# Reading a minibinder interface on phosphoglycolate phosphatase

The surface covered by this binder was a largely helical stretch of phosphoglycolate phosphatase from Prevotellaceae, where exposed leucines, alanines, prolines and a phenylalanine lay among charged, mostly acidic, side chains. The binder was a 68-residue protein with three helices. All structures, and all judgments of whether a substitution strengthened, weakened or preserved binding, came from computation rather than experiment.

Target sequence: MKTRIVILDFDGTLGDSQTLITRTMRETLQRVGLPEKTEEECAKTIGLPLKQCFLALMDMTDEMAEKCTSAYREIFERNNIHGAVPAFPGVIKTIKKLHDDGLTVTIASSRGHHSLAAFVEELHLEPYISLILGADDVEKAKPNAEPVLKTLHHFGLQPAEALVVGDTAFDILMGRNAGTKTCGVTYGNGSKEDLQAALADYIIDEFAEIEQCLE

Starting binder sequence: MTKDEEDRIRGKAFARELARRLSPKELFRAMLAVYMKGEELEAAGDPDANFYNVATAAASKLRKKMLE

The predicted pose of the binder on its target:
Amino acid sequence: MKTRIVILDFDGTLGDSQTLITRTMRETLQRVGLPEKTEEECAKTIGLPLKQCFLALMDMTDEMAEKCTSAYREIFERNNIHGAVPAFPGVIKTIKKLHDDGLTVTIASSRGHHSLAAFVEELHLEPYISLILGADDVEKAKPNAEPVLKTLHHFGLQPAEALVVGDTAFDILMGRNAGTKTCGVTYGNGSKEDLQAALADYIIDEFAEIEQCLE
Amino acid sequence: MTKDEEDRIRGKAFARELARRLSPKELFRAMLAVYMKGEELEAAGDPDANFYNVATAAASKLRKKMLE
């Protein structure tokens, strides 16, 4: 089936958010009274879901890991100011082109809805992004199919008409669980090996290459 | 020893056994399955989720080491 909608992750796909994430992780450790970790040590955990990032960073109780997750989300909202997350090369131009070519362009992300909307507004992409689903818009997070299925239901589209695009295996599995085509980007947080192991239909090195994945 | 401490020890041991037996690609797929089970238990309020959460993180760490 011909692709009619692209469903895009944000962190590591559209926005180069590594610095924001590592800064927030380090402040979280300080807030909850855990040992300090370097920016580099935190960056090595990126690509896992948030709770697992903290569990990979150091030994801690499940209760403390939950506390870190909650504190992280609160601190993240404070740190996510204007200009905190630059767009990756070619993202703005390609989103506009996809939209102008008649595709529906949407975002599905583990980031909060208002944070995503602020990014879209900052980049003047409001006319080009047709739906934003953040973590607070769904009950079940990646790699569950819910964010994708909710998006498809909104537009009355079939999974075979969709391309899910992300930088981690969790994005790829989310799309596969929904029955969509999937595209992994190599410039983000996950490795090419992870994307291959998750059975991505396409693997691209630059965001603009998405235009070759629409069939 | 507490249940939390037991889960951490057993979760890490499980991840090490997976890493001993599996290629990096196979370990990655096992890690995703372990993660999904942990999420299922977490949603059900089952404290056994902690074992799987630890095992996921440990397997990820071990796989990264295998690929260096």
């Amino acid at each position: 089936m011909k692709t009619r909608i692209v469903i895009l992750d944000f962190d590591g796909t559209l926005g180069d958010s590594q610095t924001l994430i590592t800064r927030t992780m380090r402040e979280t450790l300080q807030r909850v009274g855990l040992p300090e970790k370097t920016e580099e040590e935190c960056a090595k955990t990126i690509g896992l879901p948030l709770k697992q990032c903290f569990l990979a960073l150091m030994d801690m109780t499940d209760e403390m890991a939950e506390k870190c997750t909650s504190a992280y989300r609160e601190i993240f909202e404070r740190n996510n100011i204007h200009g905190a997350v630059p767009a990756f090369p070619g993202v703005i131009k390609t989103i506009k082109k996809l939209h102008d070519d008649g595709l529906t362009v949407t975002i599905a992300s583990s980031r909060g809805h208002h944070s995503l909307a602020a990014f879209v507004e900052e980049l003047h992409l409001e006319p080009y992004i047709s739906l934003i689903l953040g973590a607070d818009d769904v009950e079940k997070a990646k790699p569950n199919a819910e964010p994708v299925l909710k998006t498809l239901h909104h537009f009355g589209l079939q999974p075979a008409e969709a391309l899910v695009v992300g930088d981690t295996a969790f994005d790829i599995l989310m799309g596969r669980n929904a029955g969509t085509k999937t595209c992994g980007v190599t410039y983000g947080n996950g490795s090419k090996e992870d994307l291959q192991a998750a059975l991505a239909d396409y693997i691209i090195d630059e965001f603009a290459e998405i235009e070759q994945c629409l069939e | 020893m507490t249940k939390d401490e037991e889960d951490r020890i057993r979760g890490k041991a499980f991840a090490r056994e997976l890493a001993r037996r599996l290629s990096p690609k196979e370990l990655f797929r096992a890690m995703l399955a372990v993660y999904m089970k942990g999420e299922e238990l977490e949603a059900a309020g089952d404290p056994d989720a902690n074992f799987y959460n630890v095992a996921t993180a440990a397997a990820s760490k071990l796989r990264k080491k295998m690929l260096e």

The binder's second helix lay along target Pro143, Ala169, Phe170 and Ala197. Its third helix crossed target Leu48, Gln52, Leu55 and Ala56, and its first reached the region from target Asp59 to Asp62. Each step changed one binder residue in the template, meaning the best design up to that point, and was compared with that template.

## 1. Asparagine in place of Phe28

With asparagine in place of Phe28, the modelled complex seemed more loosely bound. The phenylalanine, on the second helix, had rested against target Ala169, Asp194 and Ala197. The variant could not be placed on the target with confidence, so its contacts were unknown. A short polar amide was probably a poor cover for the alanine methyl groups. The starting design remained the template.

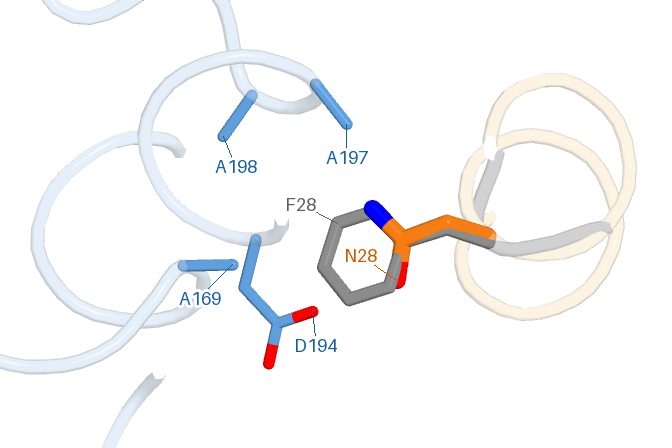
Asparagine (orange) in place of Phe28 (gray), laid onto the earlier design's pose beside target Ala169, Asp194, Ala197 and Ala198 (blue). Here and below, any dashes link polar atoms that lie close in one sampled model; some don't hold up in repeat predictions, and the text doesn't count them.

## 2. Aspartate in place of Glu42

Following the substitution of aspartate for Glu42, the binder was predicted to bind more weakly. This second-helix glutamate had formed a salt bridge with target Lys51 while lying near the like charges of target Asp62 and Glu66. No reliable pose emerged for the variant. Aspartate keeps the charge but is one methylene shorter, so it may have struggled to reach the lysine. Glu42 stayed.

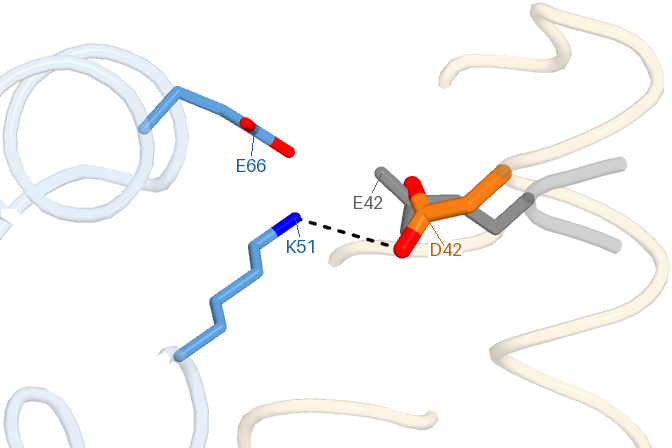
Aspartate in place of Glu42, with target Lys51 and Glu66.

## 3. Phenylalanine in place of Asn50

The binder bearing phenylalanine in place of Asn50 outperformed the template in predicted binding. From the third helix, the asparagine had touched only target Asp62, whereas the ring also reached Leu55 and Thr61. Binder Val54 now met target Leu55 too, and binder Arg8 gained packing and a salt bridge with target Asp59. Binder Asp4 and Lys25 lost their packing against target Thr61 and Ala197, respectively.

Covering the exposed leucine with nonpolar side chains plausibly outweighed those losses. This variant became the template.

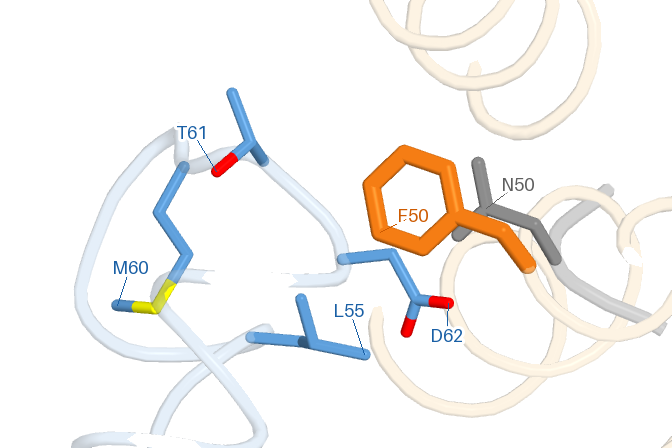
Phenylalanine in place of Asn50, with target Leu55, Met60, Thr61 and Asp62.

## 4. Glutamine in place of Arg29

When the binder was modified with glutamine in place of Arg29, its predicted affinity rose. The arginine, on the second helix, had made no lasting contact with the target. The glutamine formed a hydrogen bond to the backbone of target Ala197. Its amide can donate to a main-chain carbonyl without bringing a charge to the interface, which may explain the gain. Gln29 was carried forward.

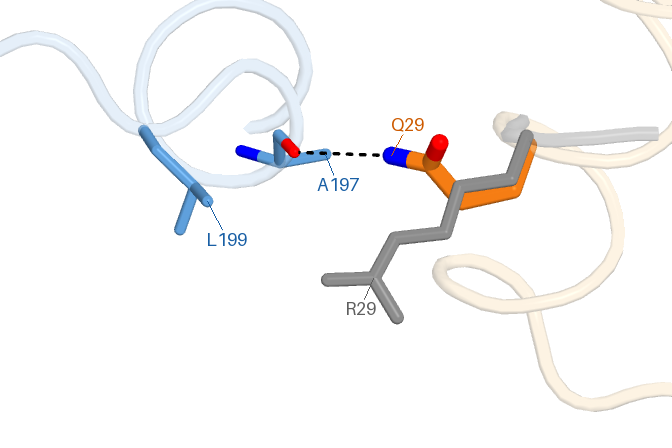
Glutamine in place of Arg29, with target Ala197 and Leu199.

## 5. Phenylalanine in place of Tyr35

With phenylalanine in place of Tyr35, the variant's computed binding fell far below the template's. The tyrosine, midway along the second helix, had nestled among target Pro49, Gln52, Pro143 and Phe170, and the variant had no dependable placement. Only a hydroxyl had been removed, which suggested that this group mattered. No hydrogen bond had been identified for it, however, so the contacts left the size of the loss unexplained. Tyr35 was retained.

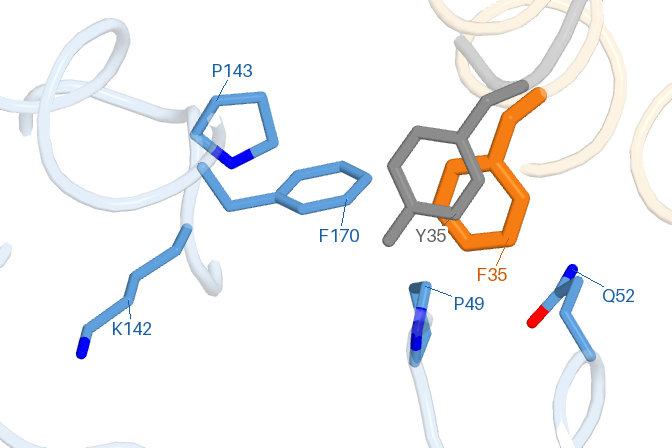
Phenylalanine in place of Tyr35, laid onto the earlier design's pose among target Pro49, Gln52, Lys142, Pro143 and Phe170.

## 6. Arginine in place of Tyr35

With arginine in place of Tyr35, the predicted complex seemed far more loosely bound, and again its arrangement was uncertain. Prolines and phenylalanine pack well against a flat aromatic ring, and a flexible, charged chain was probably a poor replacement. Together with the previous step, this suggested that the site favored tyrosine's combination of ring and hydroxyl. The template was unchanged.

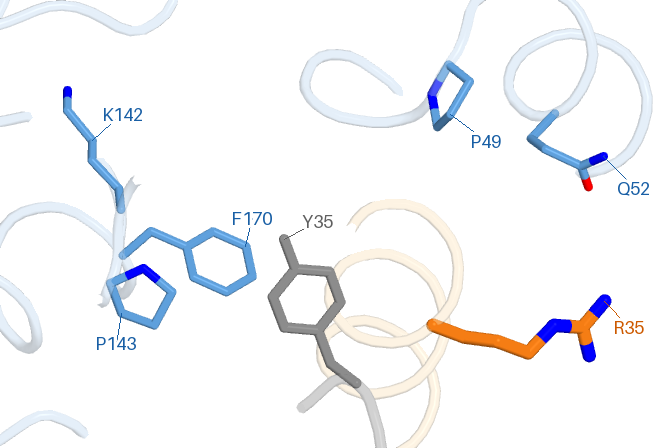
Arginine in place of Tyr35, with target Pro49, Gln52, Lys142, Pro143 and Phe170.

## 7. Isoleucine in place of Leu67

Following the substitution of isoleucine for Leu67, the binder was expected to bind more weakly. Both residues, at the end of the third helix, lay against target Glu193, so the contacts offered no explanation. Isoleucine branches closer to the backbone and is somewhat less suited to a helix, which may have contributed. Leu67 stayed.

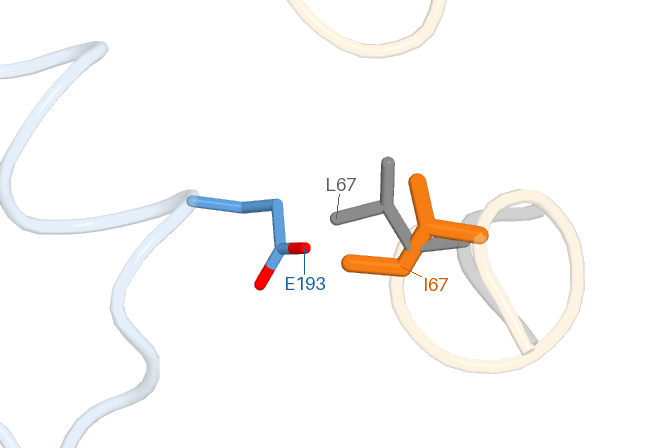
Isoleucine in place of Leu67, with target Glu193.

## 8. Glutamine in place of Leu32

The binder bearing glutamine in place of Leu32 underperformed the template by a wide margin in the prediction. The leucine, on the second helix, had packed against target Phe170 and Leu173, and the glutamine kept only Leu173. Binder Gln29 also lost its hydrogen bond to target Ala197, and binder Tyr35 its contact with target Gln52. A polar amide on this hydrophobic patch apparently unsettled the neighboring turns of the helix as well. The leucine was kept.

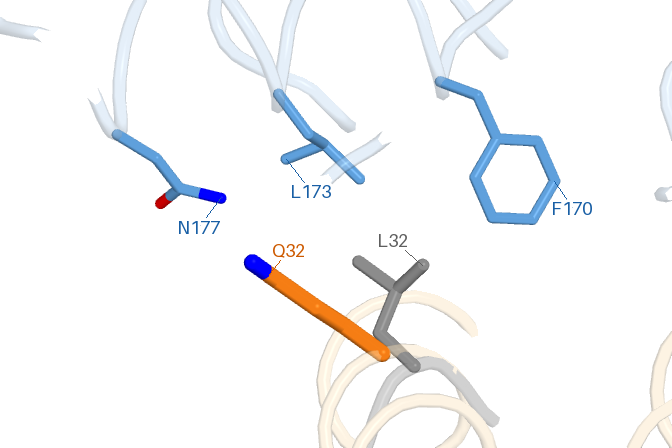
Glutamine in place of Leu32, with target Phe170, Leu173 and Asn177.

## 9. Asparagine in place of Asp7

Putting asparagine in place of Asp7 raised the binder's predicted affinity. Neither residue made a persistent contact with the target from this first-helix position. Nearby, binder Asp4 regained its packing against target Thr61, though it also came close to the like charge of target Asp62.

Any benefit was therefore probably indirect. Removing a negative charge may have eased the helix's approach to an acidic part of the target, but the contacts did not establish that. Asn7 joined the template.

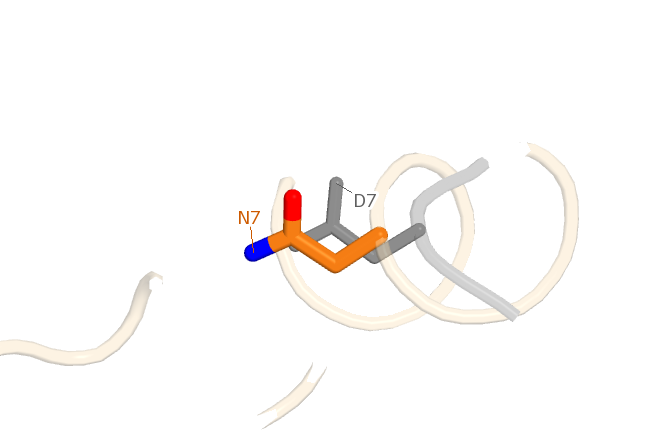
Asparagine in place of Asp7, with no target residue close enough to be drawn.

## 10. Aspartate in place of Asn53

With aspartate in place of Asn53, the variant's predicted binding paralleled the template's. The aspartate preserved this third-helix position's hydrogen bond to target Gln52 and added packing and a salt bridge with target Lys51. However, binder Glu42 lost its own bridge to that lysine, and the new charge sat near target Asp62. The lysine had in effect changed partners, which probably left little net gain. Asn53 remained.

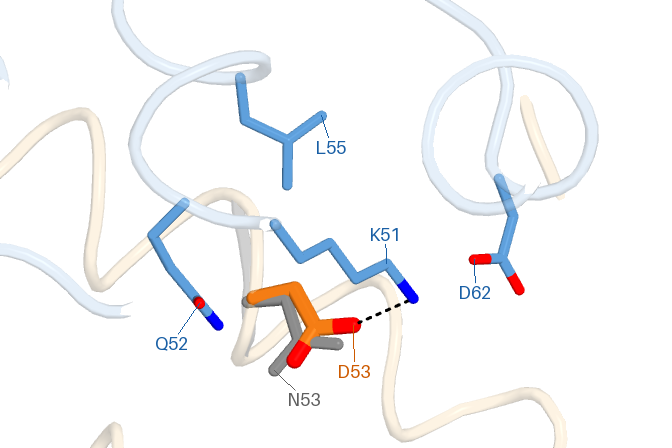
Aspartate in place of Asn53, with target Lys51, Gln52, Leu55 and Asp62.

## 11. Tyrosine in place of Ala57

With tyrosine in place of Ala57, the computed complex seemed much more loosely bound. The alanine's methyl group, on the third helix, had fitted against target Gln52, Leu55 and Ala56. No trustworthy pose was found for the variant. Where helices approach closely enough for alanine to make contact there is little spare room, and the ring likely could not fit. Ala57 was retained.

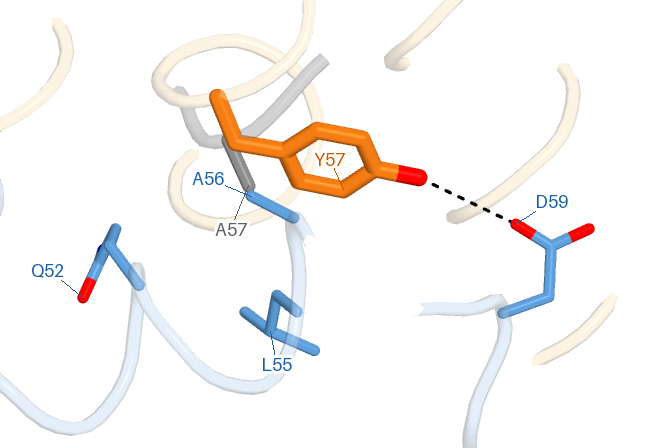
Tyrosine in place of Ala57, with target Gln52, Leu55, Ala56 and Asp59.

## 12. Leucine in place of Ser60

Following the substitution of leucine for Ser60, the binder was predicted to bind far more weakly. Both side chains touched target Leu48 from the third helix. Binder Lys61 gained a hydrogen bond to the backbone of target Ala56, while binder Asp4 slipped off target Thr61. Pairing two leucines might have looked favorable, but these changes elsewhere hinted that the extra bulk shifted the binder. They did not fully explain so large a loss. Ser60 stayed.

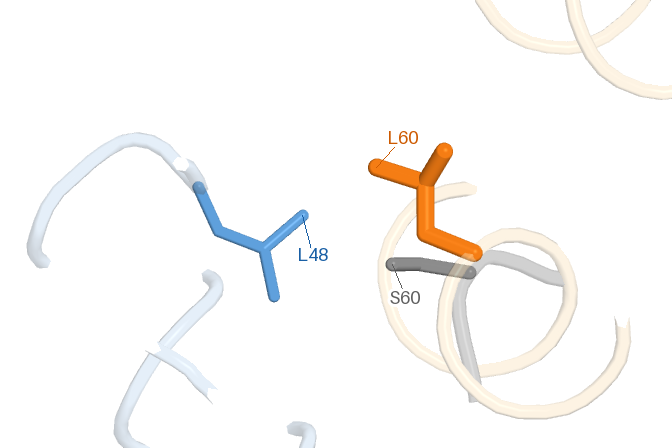
Leucine in place of Ser60, with target Leu48.

## 13. Methionine in place of Phe28

The binder bearing methionine in place of Phe28 far outperformed the template in modelled binding. The phenylalanine had by now been touching target Ala169, Asp194, Ala197 and Ala198. Methionine kept all but Ala198, and its neighbors made new contacts: binder Lys25 with target Ala197, binder Met31 with target Phe170, and binder Leu32 with target Ala169.

Methionine is nonpolar, unlike the asparagine tried earlier, yet slimmer and more flexible than phenylalanine. It probably covered the alanines while letting the second helix settle closer. This variant became the template.

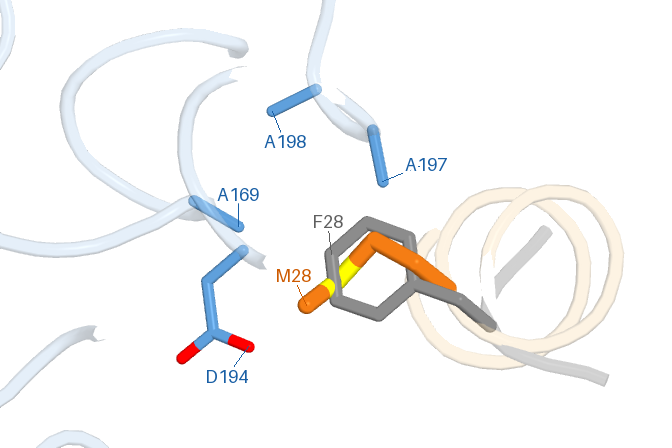
Methionine in place of Phe28, with target Ala169, Asp194, Ala197 and Ala198.

## 14. Proline in place of Ser60

When the binder was modified with proline in place of Ser60, its expected affinity fell. Contact with target Leu48 persisted, and binder Leu67 picked up target Glu193. However, binder Val54 and Arg63 lost their packing against target Leu55 and Asp194, respectively. Proline lacks a backbone amide hydrogen and may have distorted the third helix on either side. Considering leucine too, the position seemed to favor a small residue that left the helix undisturbed. Serine was kept.

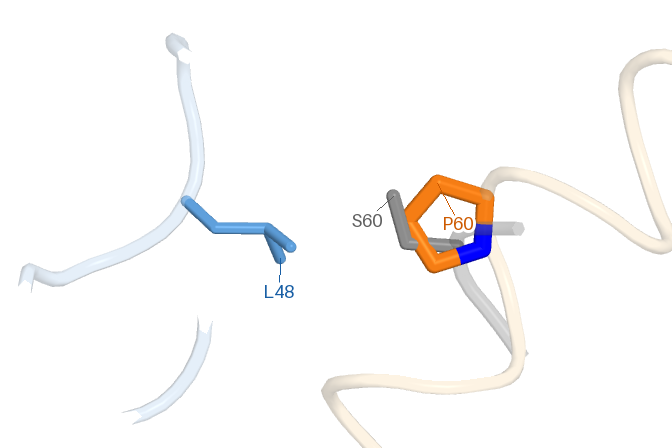
Proline in place of Ser60, with target Leu48.

## 15. Arginine in place of Met28

With arginine in place of Met28, the variant's predicted binding fell well short of the template's. The arginine formed a salt bridge with target Asp194 and still touched Ala197, but gave up Ala169. Binder Met31 lost target Phe170, binder Leu32 lost target Ala169, and binder Arg63 lost a hydrogen bond to the backbone of target Glu193. The new ion pair apparently could not repay the disrupted nonpolar packing. Met28 remained.

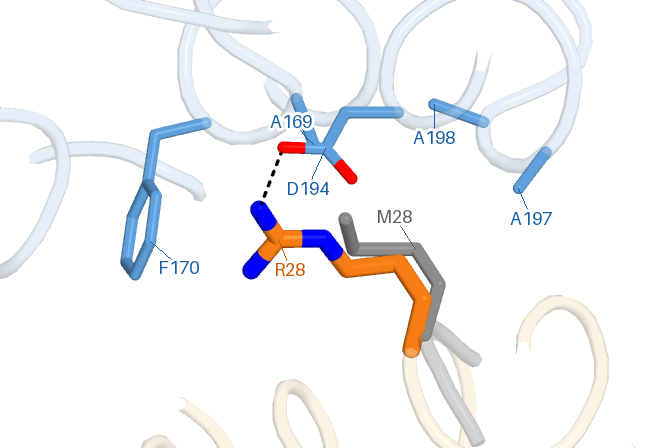
Arginine in place of Met28, with target Ala169, Phe170, Asp194, Ala197 and Ala198.

## 16. Aspartate in place of Asn53

With aspartate in place of Asn53, now in the template containing Met28, the modelled complex seemed just as tightly bound. As before, the aspartate held the hydrogen bond to target Gln52, sat near target Asp62, and took over target Lys51 from binder Glu42. The change on the second helix had evidently not altered this trade, and the asparagine was kept.

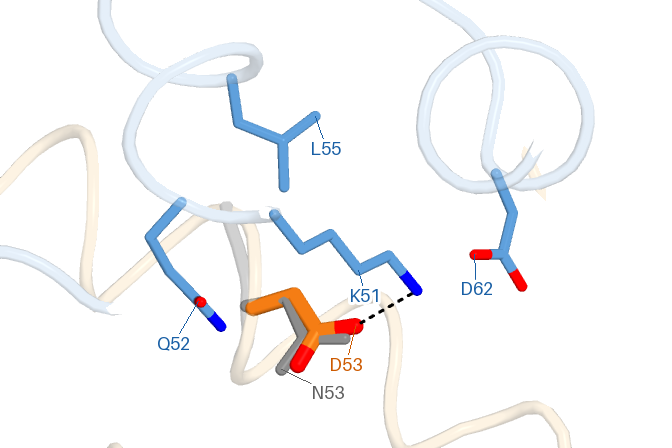
Aspartate in place of Asn53, with target Lys51, Gln52, Leu55 and Asp62.

## 17. Arginine in place of Lys25

Following the substitution of arginine for Lys25, the binder was predicted to bind about as strongly as before. Both residues leaned on target Ala197 from the start of the second helix, and binder Leu67 gained contact with target Glu193. Either long, positively charged side chain seemed able to supply this packing. Lys25 stayed.

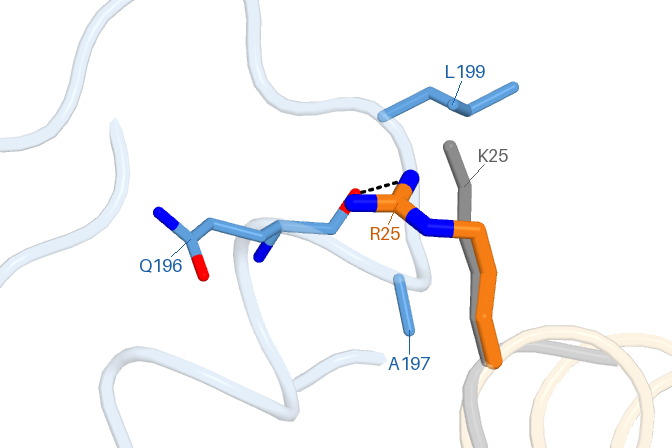
Arginine in place of Lys25, with target Gln196, Ala197 and Leu199.

## 18. Asparagine in place of Asp4

The binder bearing asparagine in place of Asp4 performed like the template in computed binding. The asparagine kept the first helix's packing against target Thr61 and its hydrogen bond to the backbone of target Asp62. It also packed against Asp62 and removed the like-charge pairing. That repulsion may have cost little at the interface's edge, where water can screen charges. The template was unchanged.

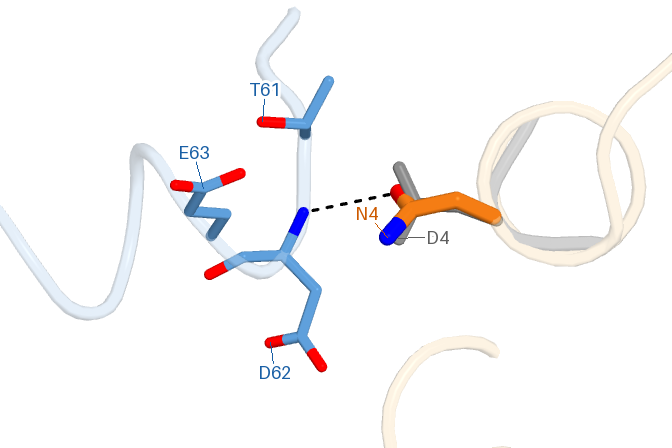
Asparagine in place of Asp4, with target Thr61, Asp62 and Glu63.

## The final design

The best design was the template from step 13, with asparagine in place of Asp7, methionine in place of Phe28, glutamine in place of Arg29 and phenylalanine in place of Asn50. It was predicted to bind far better than the starting design, and its interface was modelled with confidence.

Final binder sequence: MTKDEENRIRGKAFARELARRLSPKELMQAMLAVYMKGEELEAAGDPDAFFYNVATAAASKLRKKMLE

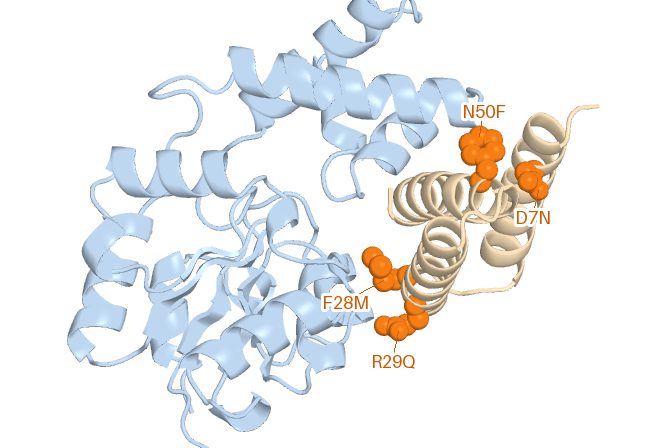
The whole final complex, with the target in pale blue, the binder in pale orange and the side chains that differ from the start as orange spheres.

## What this target wanted from a binder

The predictions favored a largely nonpolar face on the binder's second helix: flexible Met28 over target Ala169 and Ala197, Leu32 against target Phe170 and Leu173, and Tyr35, hydroxyl included, among target Pro49, Gln52, Pro143 and Phe170. On the third helix they favored an aromatic ring at position 50 to cover target Leu55, with small residues at 57 and 60.

Around that core, they favored binder Gln29 for the backbone of target Ala197, Glu42 with its reach to target Lys51, neutral Asn7, and leucine over isoleucine at 67. Binder positions 4, 25 and 53 tolerated the close relatives tried.

The choices to avoid, by these predictions, were polar or charged side chains at binder positions 28 and 32, replacement of Tyr35, bulk at 57 or 60, and proline at 60. An added salt bridge brought no predicted gain when it displaced an existing one or came at the expense of nonpolar packing.